# Replacements in an antibody Fv against holo-[acyl-carrier-protein] synthase

The Fv covers a largely polar surface of holo-[acyl-carrier-protein] synthase from Salmonella enteritidis PT4, made of helical stretches, the glutamine-bearing loop between them, and neighbouring strands with a connecting turn.

Target sequence: MAILGLGTDIVEIARIEAVISRSGERLARRVLSDNEWAIWETHQQPVRFLAKRFAVKEAAAKAFGTGIRNGLAFNQFEVFNDELGKPRLRLWGEALTLAEKLGVAHMHVTLADERHYACATVILES

Starting Fv: VH: EVQLVQSGAEVKKPGESLKISCKGSGYIFTSFYIAWVRQMPGKGLEWMGMIDSSASDTRYSPSFQGQVTISADKSITTAYLQWSSLKASDTAMYYCARVNEEGISILDYWGQGTLVTVSS VL: DIVMTQTPLSSPVTLGQPASISCRSSQSLQNSSGINLLSWLQQRPGQPPRLLIYKASDRASGVPDRFSGSGAGTDFTLKISRVEAEDVGVYYCMQNFQLPYTFGGGTKVEIK

This is the structural model for those sequences.
Amino acid sequence: MAILGLGTDIVEIARIEAVISRSGERLARRVLSDNEWAIWETHQQPVRFLAKRFAVKEAAAKAFGTGIRNGLAFNQFEVFNDELGKPRLRLWGEALTLAEKLGVAHMHVTLADERHYACATVILES
Amino acid sequence: EVQLVQSGAEVKKPGESLKISCKGSGYIFTSFYIAWVRQMPGKGLEWMGMIDSSASDTRYSPSFQGQVTISADKSITTAYLQWSSLKASDTAMYYCARVNEEGISILDYWGQGTLVTVSS
Amino acid sequence: DIVMTQTPLSSPVTLGQPASISCRSSQSLQNSSGINLLSWLQQRPGQPPRLLIYKASDRASGVPDRFSGSGAGTDFTLKISRVEAEDVGVYYCMQNFQLPYTFGGGTKVEIK
Repeated sequence: MAILGLGTDIVEIARIEAVISRSGERLARRVLSDNEWAIWETHQQPVRFLAKRFAVKEAAAKAFGTGIRNGLAFNQFEVFNDELGKPRLRLWGEALTLAEKLGVAHMHVTLADERHYACATVILES
Repeated sequence: EVQLVQSGAEVKKPGESLKISCKGSGYIFTSFYIAWVRQMPGKGLEWMGMIDSSASDTRYSPSFQGQVTISADKSITTAYLQWSSLKASDTAMYYCARVNEEGISILDYWGQGTLVTVSS
Repeated sequence: DIVMTQTPLSSPVTLGQPASISCRSSQSLQNSSGINLLSWLQQRPGQPPRLLIYKASDRASGVPDRFSGSGAGTDFTLKISRVEAEDVGVYYCMQNFQLPYTFGGGTKVEIK
């Protein structure tokens, strides 16, 4: 087993709030999968929810080494919490194809937030 | 395993203060709100409010706003329900429960309850 | 506040027979994704409540398949296909569509 990639991203929550104030649901529709959207629309902290998802998805793209381009999209990196509250990733579409091509067997996600920031780290492992 | 363990039963007089606790274990405490639910003797359930310790986000039912204080200490994975001055009408069973917004399975784990008896 | 109305108040049943509990909300509990934000709780005598059903029809972990939930919008039903002695207790519906979260008044299931 080997580490195939590592990515980290920090998101200022106020930046996400400003985007939502300016363009409403547009960012959320681009970033969230259908499953994530269903949770988001009644979530008590929608700005923080979106900031956390954005941080994880940016960290994942960095771990793959590609960024969000070349057929990759944010909604292909679905974030969910297990029953214990541990964040996990499920991949769809081009993101899944890329992970299979690279031999990714395990994905490790961690997420932390404070009053002003959300931070995520993603490790891809064979 | 996910557990919520509450502090023991309390017998108090009107006018006394009280702080009861709910300690979460076996899960990532900061990923969930903890809610407080009141059950008056022989009555149904009432949602009092909830707290997300990671964001310092506290929400109250309008019926309980200003009547109690909900707080948490994430370093010991514990939520609190507090009265500055108890009334006889506060006699009830108080439950804590975990709120799972992400799984949309709200109040998925419950504490054992804390019986508070307020009498002169 | 969303008012939750449960019927009946009491449901005495013979062991092995079905029970059916109704919950009606004062407004729709269905979000724009089609999810009904309605839960069912069981409180056995002397015990804390326990989650049985969420999203109107999904069984919580460890809940026997004799419990089923149905309904949408404002009208919801909990069914117990064959009542067992351990099913005695009070059943509550609860909405998490909006704050404050609110409960129905409860339905007592007892063996006759």

All structures and binding changes here are computed, and none is measured at the bench. HC and LC mark the binder's heavy and light chains, and residues without a prefix belong to the target. Numbering is sequential along each chain.

## HC Y27F + HC S54R + HC R59T + LC S33V

This mutant is predicted to fall far short of the starting Fv, which remains the running best. HC T59 loses the arginine's hydrogen bonds to Q44, and LC V33 loses the serine's to E41. HC R54 pairs with D113 but sits near the positive K52, while HC F27 still lies against L84. The lost polar contacts are plausible causes, though none is isolated.

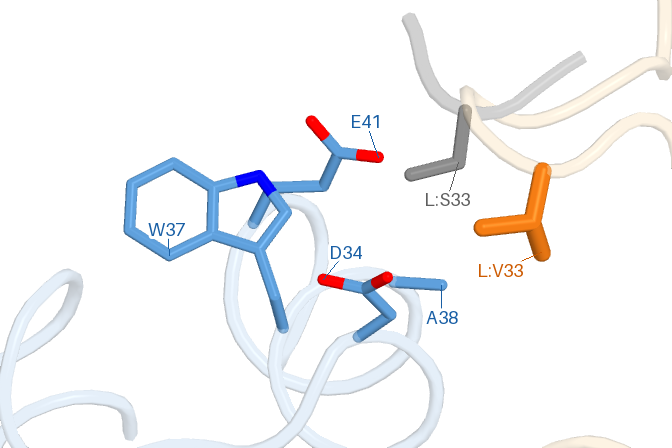
LC S33V near A38 and E41, with the old side chain gray, the new one orange and target residues blue. Throughout, dashed lines are the polar contacts of just the one model drawn; the discussion ignores those that don't recur across predictions.

## HC I28W + HC M50L + HC I104L

No real effect on affinity is expected, and the trio is set aside. HC W28 keeps the backbone bond to L84 and extends its packing to P87, but HC L50 leaves Q44 and HC L104 leaves I39. Gains and losses may cancel.

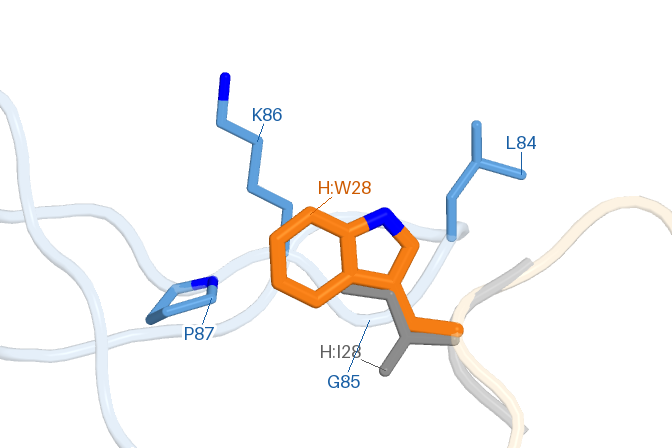
HC I28W beside L84, G85, K86 and P87.

## LC L99K

With this replacement, the Fv is predicted to bind far less avidly. The leucine rests against Q44, whereas the lysine hydrogen-bonds to it, and HC A55 and HC D57 lose their packing. Presumably that bond cannot pay for bringing a charge into a snug site.

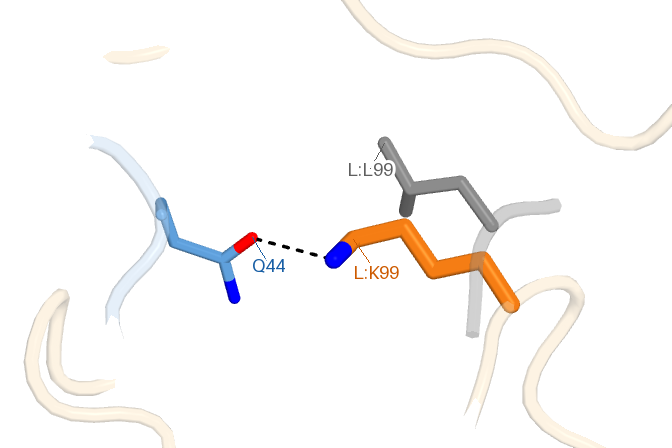
LC L99K next to Q44.

## HC Y27I + HC R59L + HC R98H + LC Y101T

These replacements make modelled binding much weaker. The complex cannot be placed reliably, so the new contacts are unknown. In the running best, HC R59 bonds to Q44 and HC R98 to the E83 backbone, and removing those long donors may be costly.

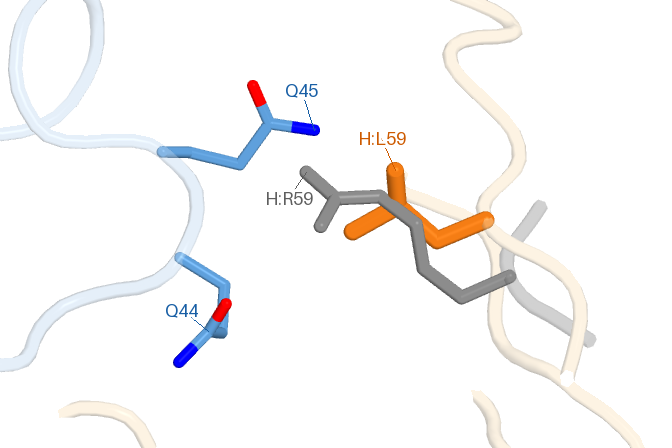
HC R59L with Q44 and Q45.

## HC I28H + HC S31H + HC E102Y

This mutant is a far worse predicted binder than the running best. The histidines retain the bonds to the L84 and G85 backbone. HC Y102 touches I39, R53, F80 and N81 but gives up the salt bridge to R53, so the charge may matter more than the added surface.

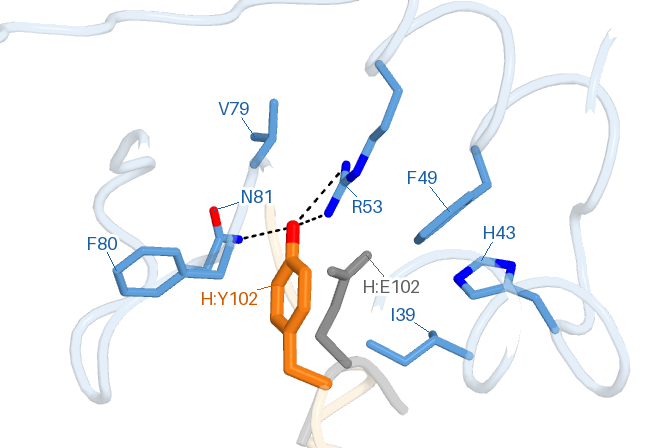
HC E102Y among I39, F49, R53, F80 and N81.

## HC R59Q + LC N31R + LC S32R

The Fv carrying this set slightly underperforms the running best in computed binding. HC Q59 touches Q44 without the arginine's hydrogen bonds, and LC R31 adds contact with T42. LC R32 trades its bonds to E41 for a salt bridge with E25, perhaps offset by repulsion from R29.

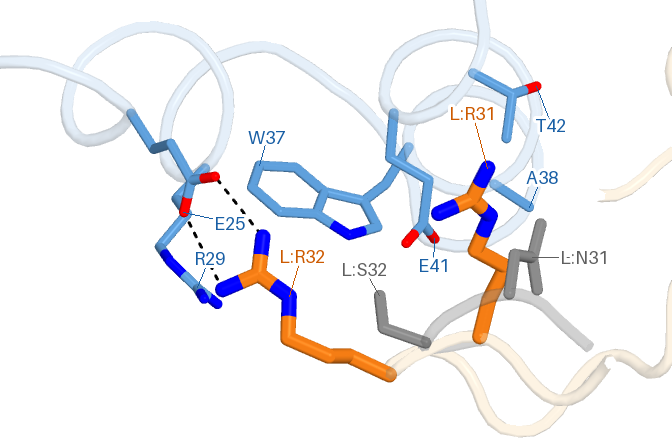
LC S32R and LC N31R near E25, R29, E41 and T42.

## HC D52Y

The predicted effect on affinity is beneficial, and this becomes the running best. The aspartate only bonds to Q45. The tyrosine lies against Q45, R48 and D113 and hydrogen-bonds to K52 and D113, while HC S54 also engages D113. The ring seems to span a gap that the short acid cannot.

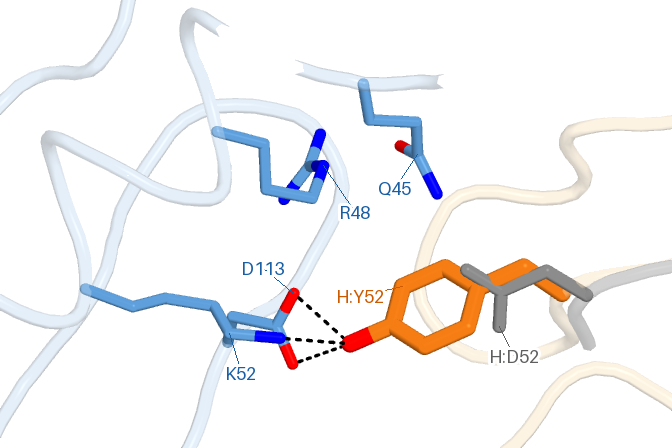
HC D52Y with Q45, R48, K52 and D113.

## HC S54K + LC N31T + LC F97L

With these replacements, much less avid binding is expected. HC K54 swaps a hydrogen bond to D113 for a salt bridge, LC T31 gains a bond to E41, and LC L97 stays marginal at T42. Those contacts hardly explain the drop, although elsewhere HC I28 and HC S31 let go of K86 and G85.

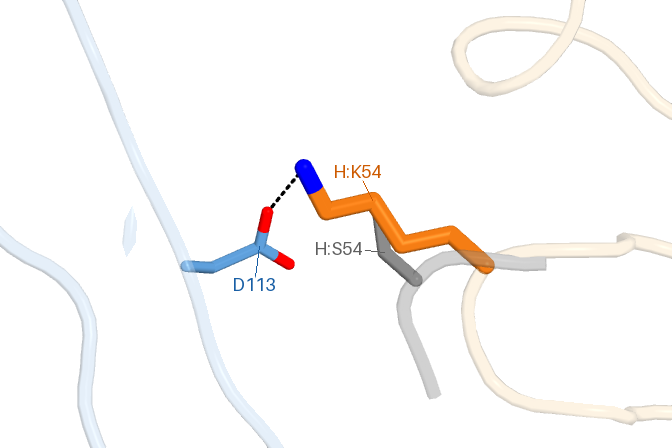
HC S54K facing D113.

## HC Y33W + HC S54K + HC G103N

This combination weakens predicted binding. HC W33 covers Q44 and Q45 but loses the tyrosine's bond to Q45. HC K54 pairs with D113, and HC N103 reaches the N81 backbone. The contacts at G85 and K86 again slip, which may outweigh those gains.

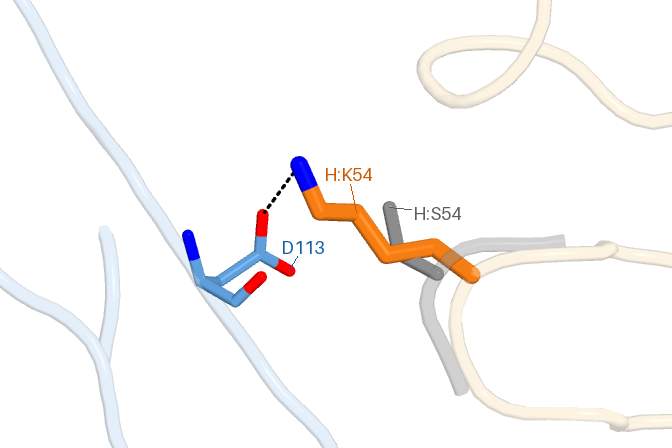
HC S54K and D113 in this mutant.

## HC G103N

Alone, this replacement gives about as good a predicted binder as the running best, and it is not kept. Neither residue holds the target steadily, so the previous mutant's bond to N81 apparently depends on context.

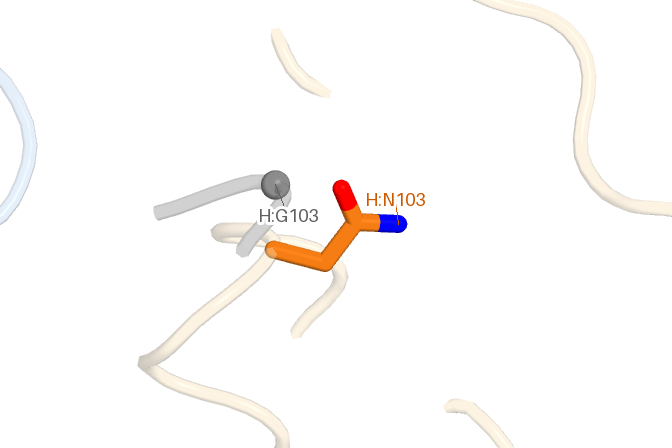
HC G103N, with no target residue near enough to draw.

## HC S105N

This mutant roughly matches the running best in modelled binding and does not displace it. The serine makes no lasting contact, and the asparagine merely grazes T42.

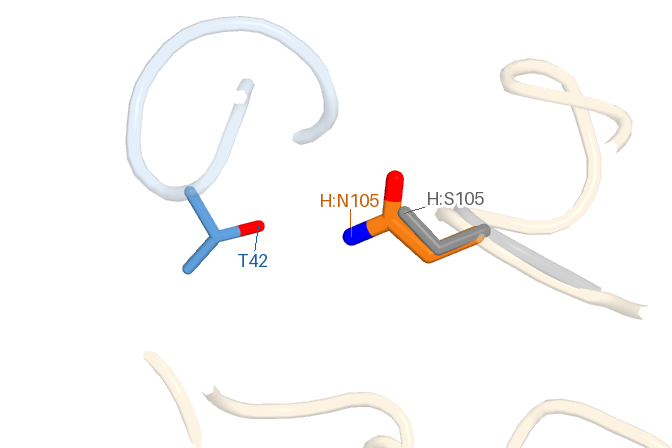
HC S105N near T42.

## LC L37Y

Little effect on affinity is expected, so the leucine stays. The tyrosine turns a glancing contact with T42 into packing and a hydrogen bond. That gain may be spent elsewhere, since HC R59 loses a bond to Q44 and HC I104 leaves I39.

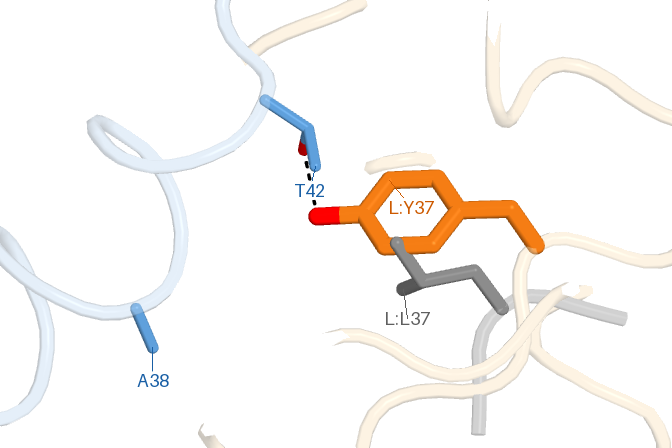
LC L37Y beside A38 and T42.

## HC S56G + HC I104H + LC N31T + LC F97L

With this set, the Fv is predicted to bind more avidly, and it becomes the running best. HC H104 covers A38 as well as I39, and LC T31 hydrogen-bonds to E41 where the asparagine only packed. HC G56 and LC L97 make little or no contact. Both LC replacements also occur in a much poorer mutant, and no single change can take the credit.

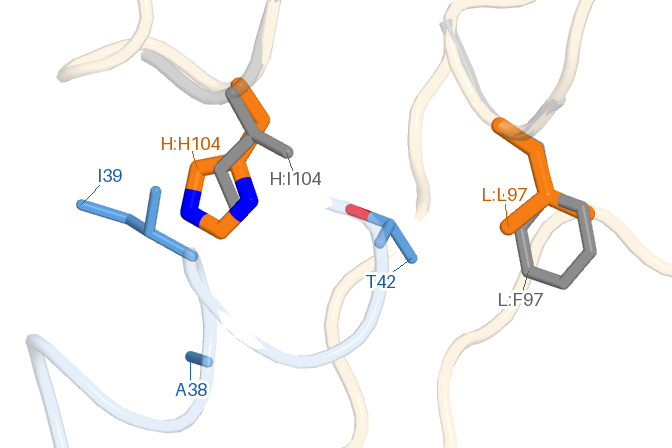
HC I104H and LC F97L with A38, I39 and T42.

## HC Y52D + HC E101D + HC E102D

These aspartates make computed binding weaker. HC D52 returns to Q45 and gives up K52 and D113, undoing an earlier gain. HC D101 and HC D102 both lose their salt bridges to R53, probably because each is a methylene too short.

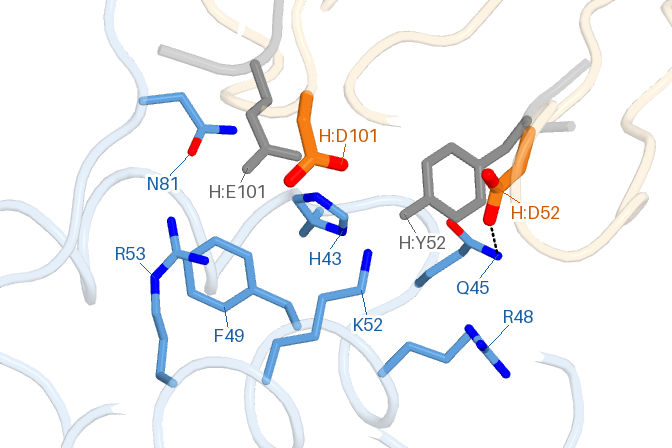
HC E101D and HC Y52D near H43, Q45, K52 and R53.

## HC A55D

This mutant is a worse predicted binder than the running best. The aspartate keeps the alanine's contact with R48 and adds a salt bridge there and a bond to Q45. The cost may fall on its neighbours, as HC Y33 loses its bond to Q45 and HC Y52 its bond to D113.

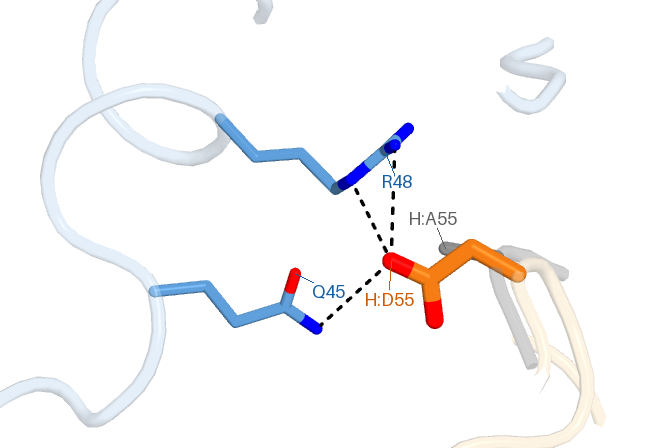
HC A55D with Q45 and R48.

## HC I28T + HC M50Q + HC Y52R + HC R98K

The Fv carrying these replacements trails the running best badly in predicted binding. HC R52 pairs with D113 but puts a positive charge beside K52, a partner of the tyrosine. HC K98 loses the bond to the E83 backbone, HC T28 leaves K86, and HC Q50 remains peripheral. Both repulsion and lost anchoring may contribute.

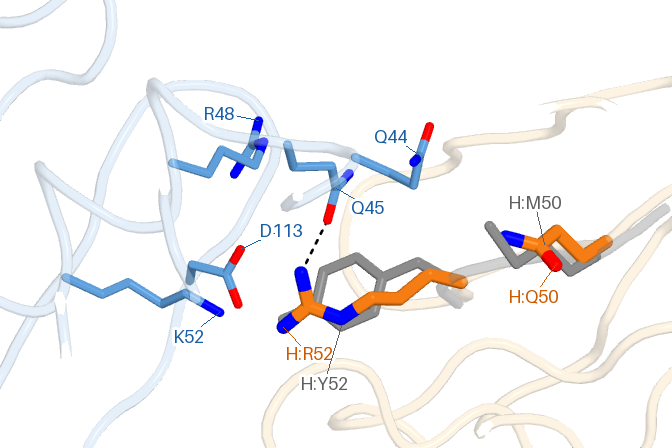
HC Y52R and HC M50Q near Q44, Q45, K52 and D113.

## HC S54K + HC A55D + HC S105N

The expected effect on affinity is slightly beneficial, and the set is carried forward. HC K54 settles against D113, which the serine only brushed. HC D55 trades the alanine's contact with R48 for a bond to Q45, and HC N105 skims T42. Alone, HC A55D is unfavorable and HC S105N neutral, so the adjacent lysine and aspartate may balance each other, though the contacts do not establish this.

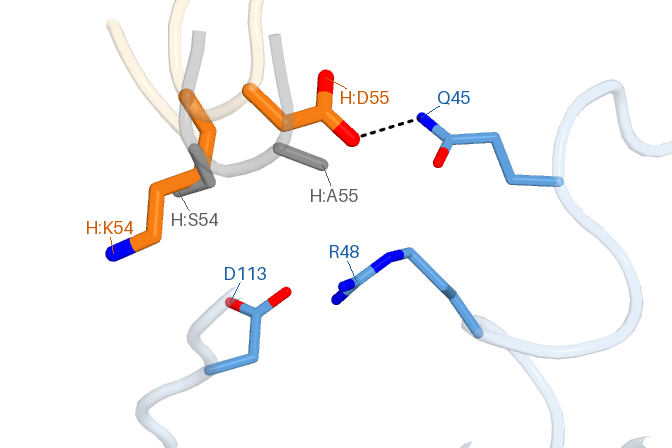
HC A55D and HC S54K with Q45, R48 and D113.

## HC E102M + LC S32H + LC S33Y

With these changes, slightly less avid binding is predicted. HC M102 keeps the packing at F80 and N81 but cannot form the salt bridge to R53. LC H32 bonds to E41 only through its backbone, and LC Y33 abandons E41 for D34 and W37. New packing may partly replace the polar contacts.

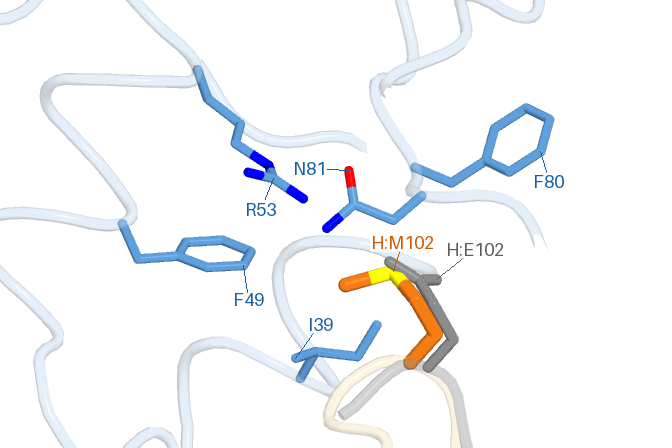
HC E102M among I39, R53, F80 and N81.

## The design with HC D52Y + HC S54K + HC A55D + HC S56G + HC I104H + HC S105N + LC N31T + LC F97L

This is the overall best, with a confidently modelled interface and far better predicted binding than the start.

Final Fv: VH: EVQLVQSGAEVKKPGESLKISCKGSGYIFTSFYIAWVRQMPGKGLEWMGMIYSKDGDTRYSPSFQGQVTISADKSITTAYLQWSSLKASDTAMYYCARVNEEGHNILDYWGQGTLVTVSS VL: DIVMTQTPLSSPVTLGQPASISCRSSQSLQTSSGINLLSWLQQRPGQPPRLLIYKASDRASGVPDRFSGSGAGTDFTLKISRVEAEDVGVYYCMQNLQLPYTFGGGTKVEIK

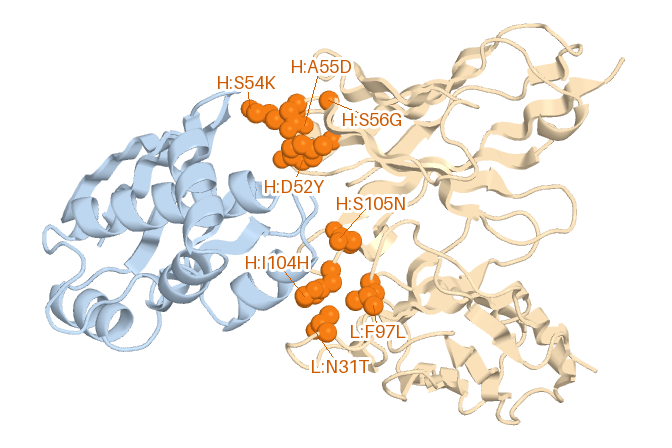
The final complex, with the target pale blue, the binder pale orange and side chains that differ from the start as orange spheres.

## What this target wants

The predictions favor polar anchors with enough reach: HC R59 for Q44, HC R98 for the E83 backbone, and HC E101 and HC E102 for R53. They also favor small hydroxyl side chains at LC 31 to 33 around E41, and nonpolar packing from HC Y27, HC I28 and HC F32 along L84 to K86. Most of this is inferred from combined replacements.

The cleanest evidence supports leucine over lysine at LC 99 and tyrosine over aspartate at HC 52, although that tyrosine is no longer a main contact in the final model. Histidine at HC 104 and the HC K54 and HC D55 pair are favored only as members of their sets.

The models argue against shortening the anchors, placing a lysine against Q44, crowding K52 with arginine, and adding HC D55 alone. A new salt bridge does not guarantee better predicted binding, particularly when existing contacts at Q44, Q45 or G85 loosen as it forms.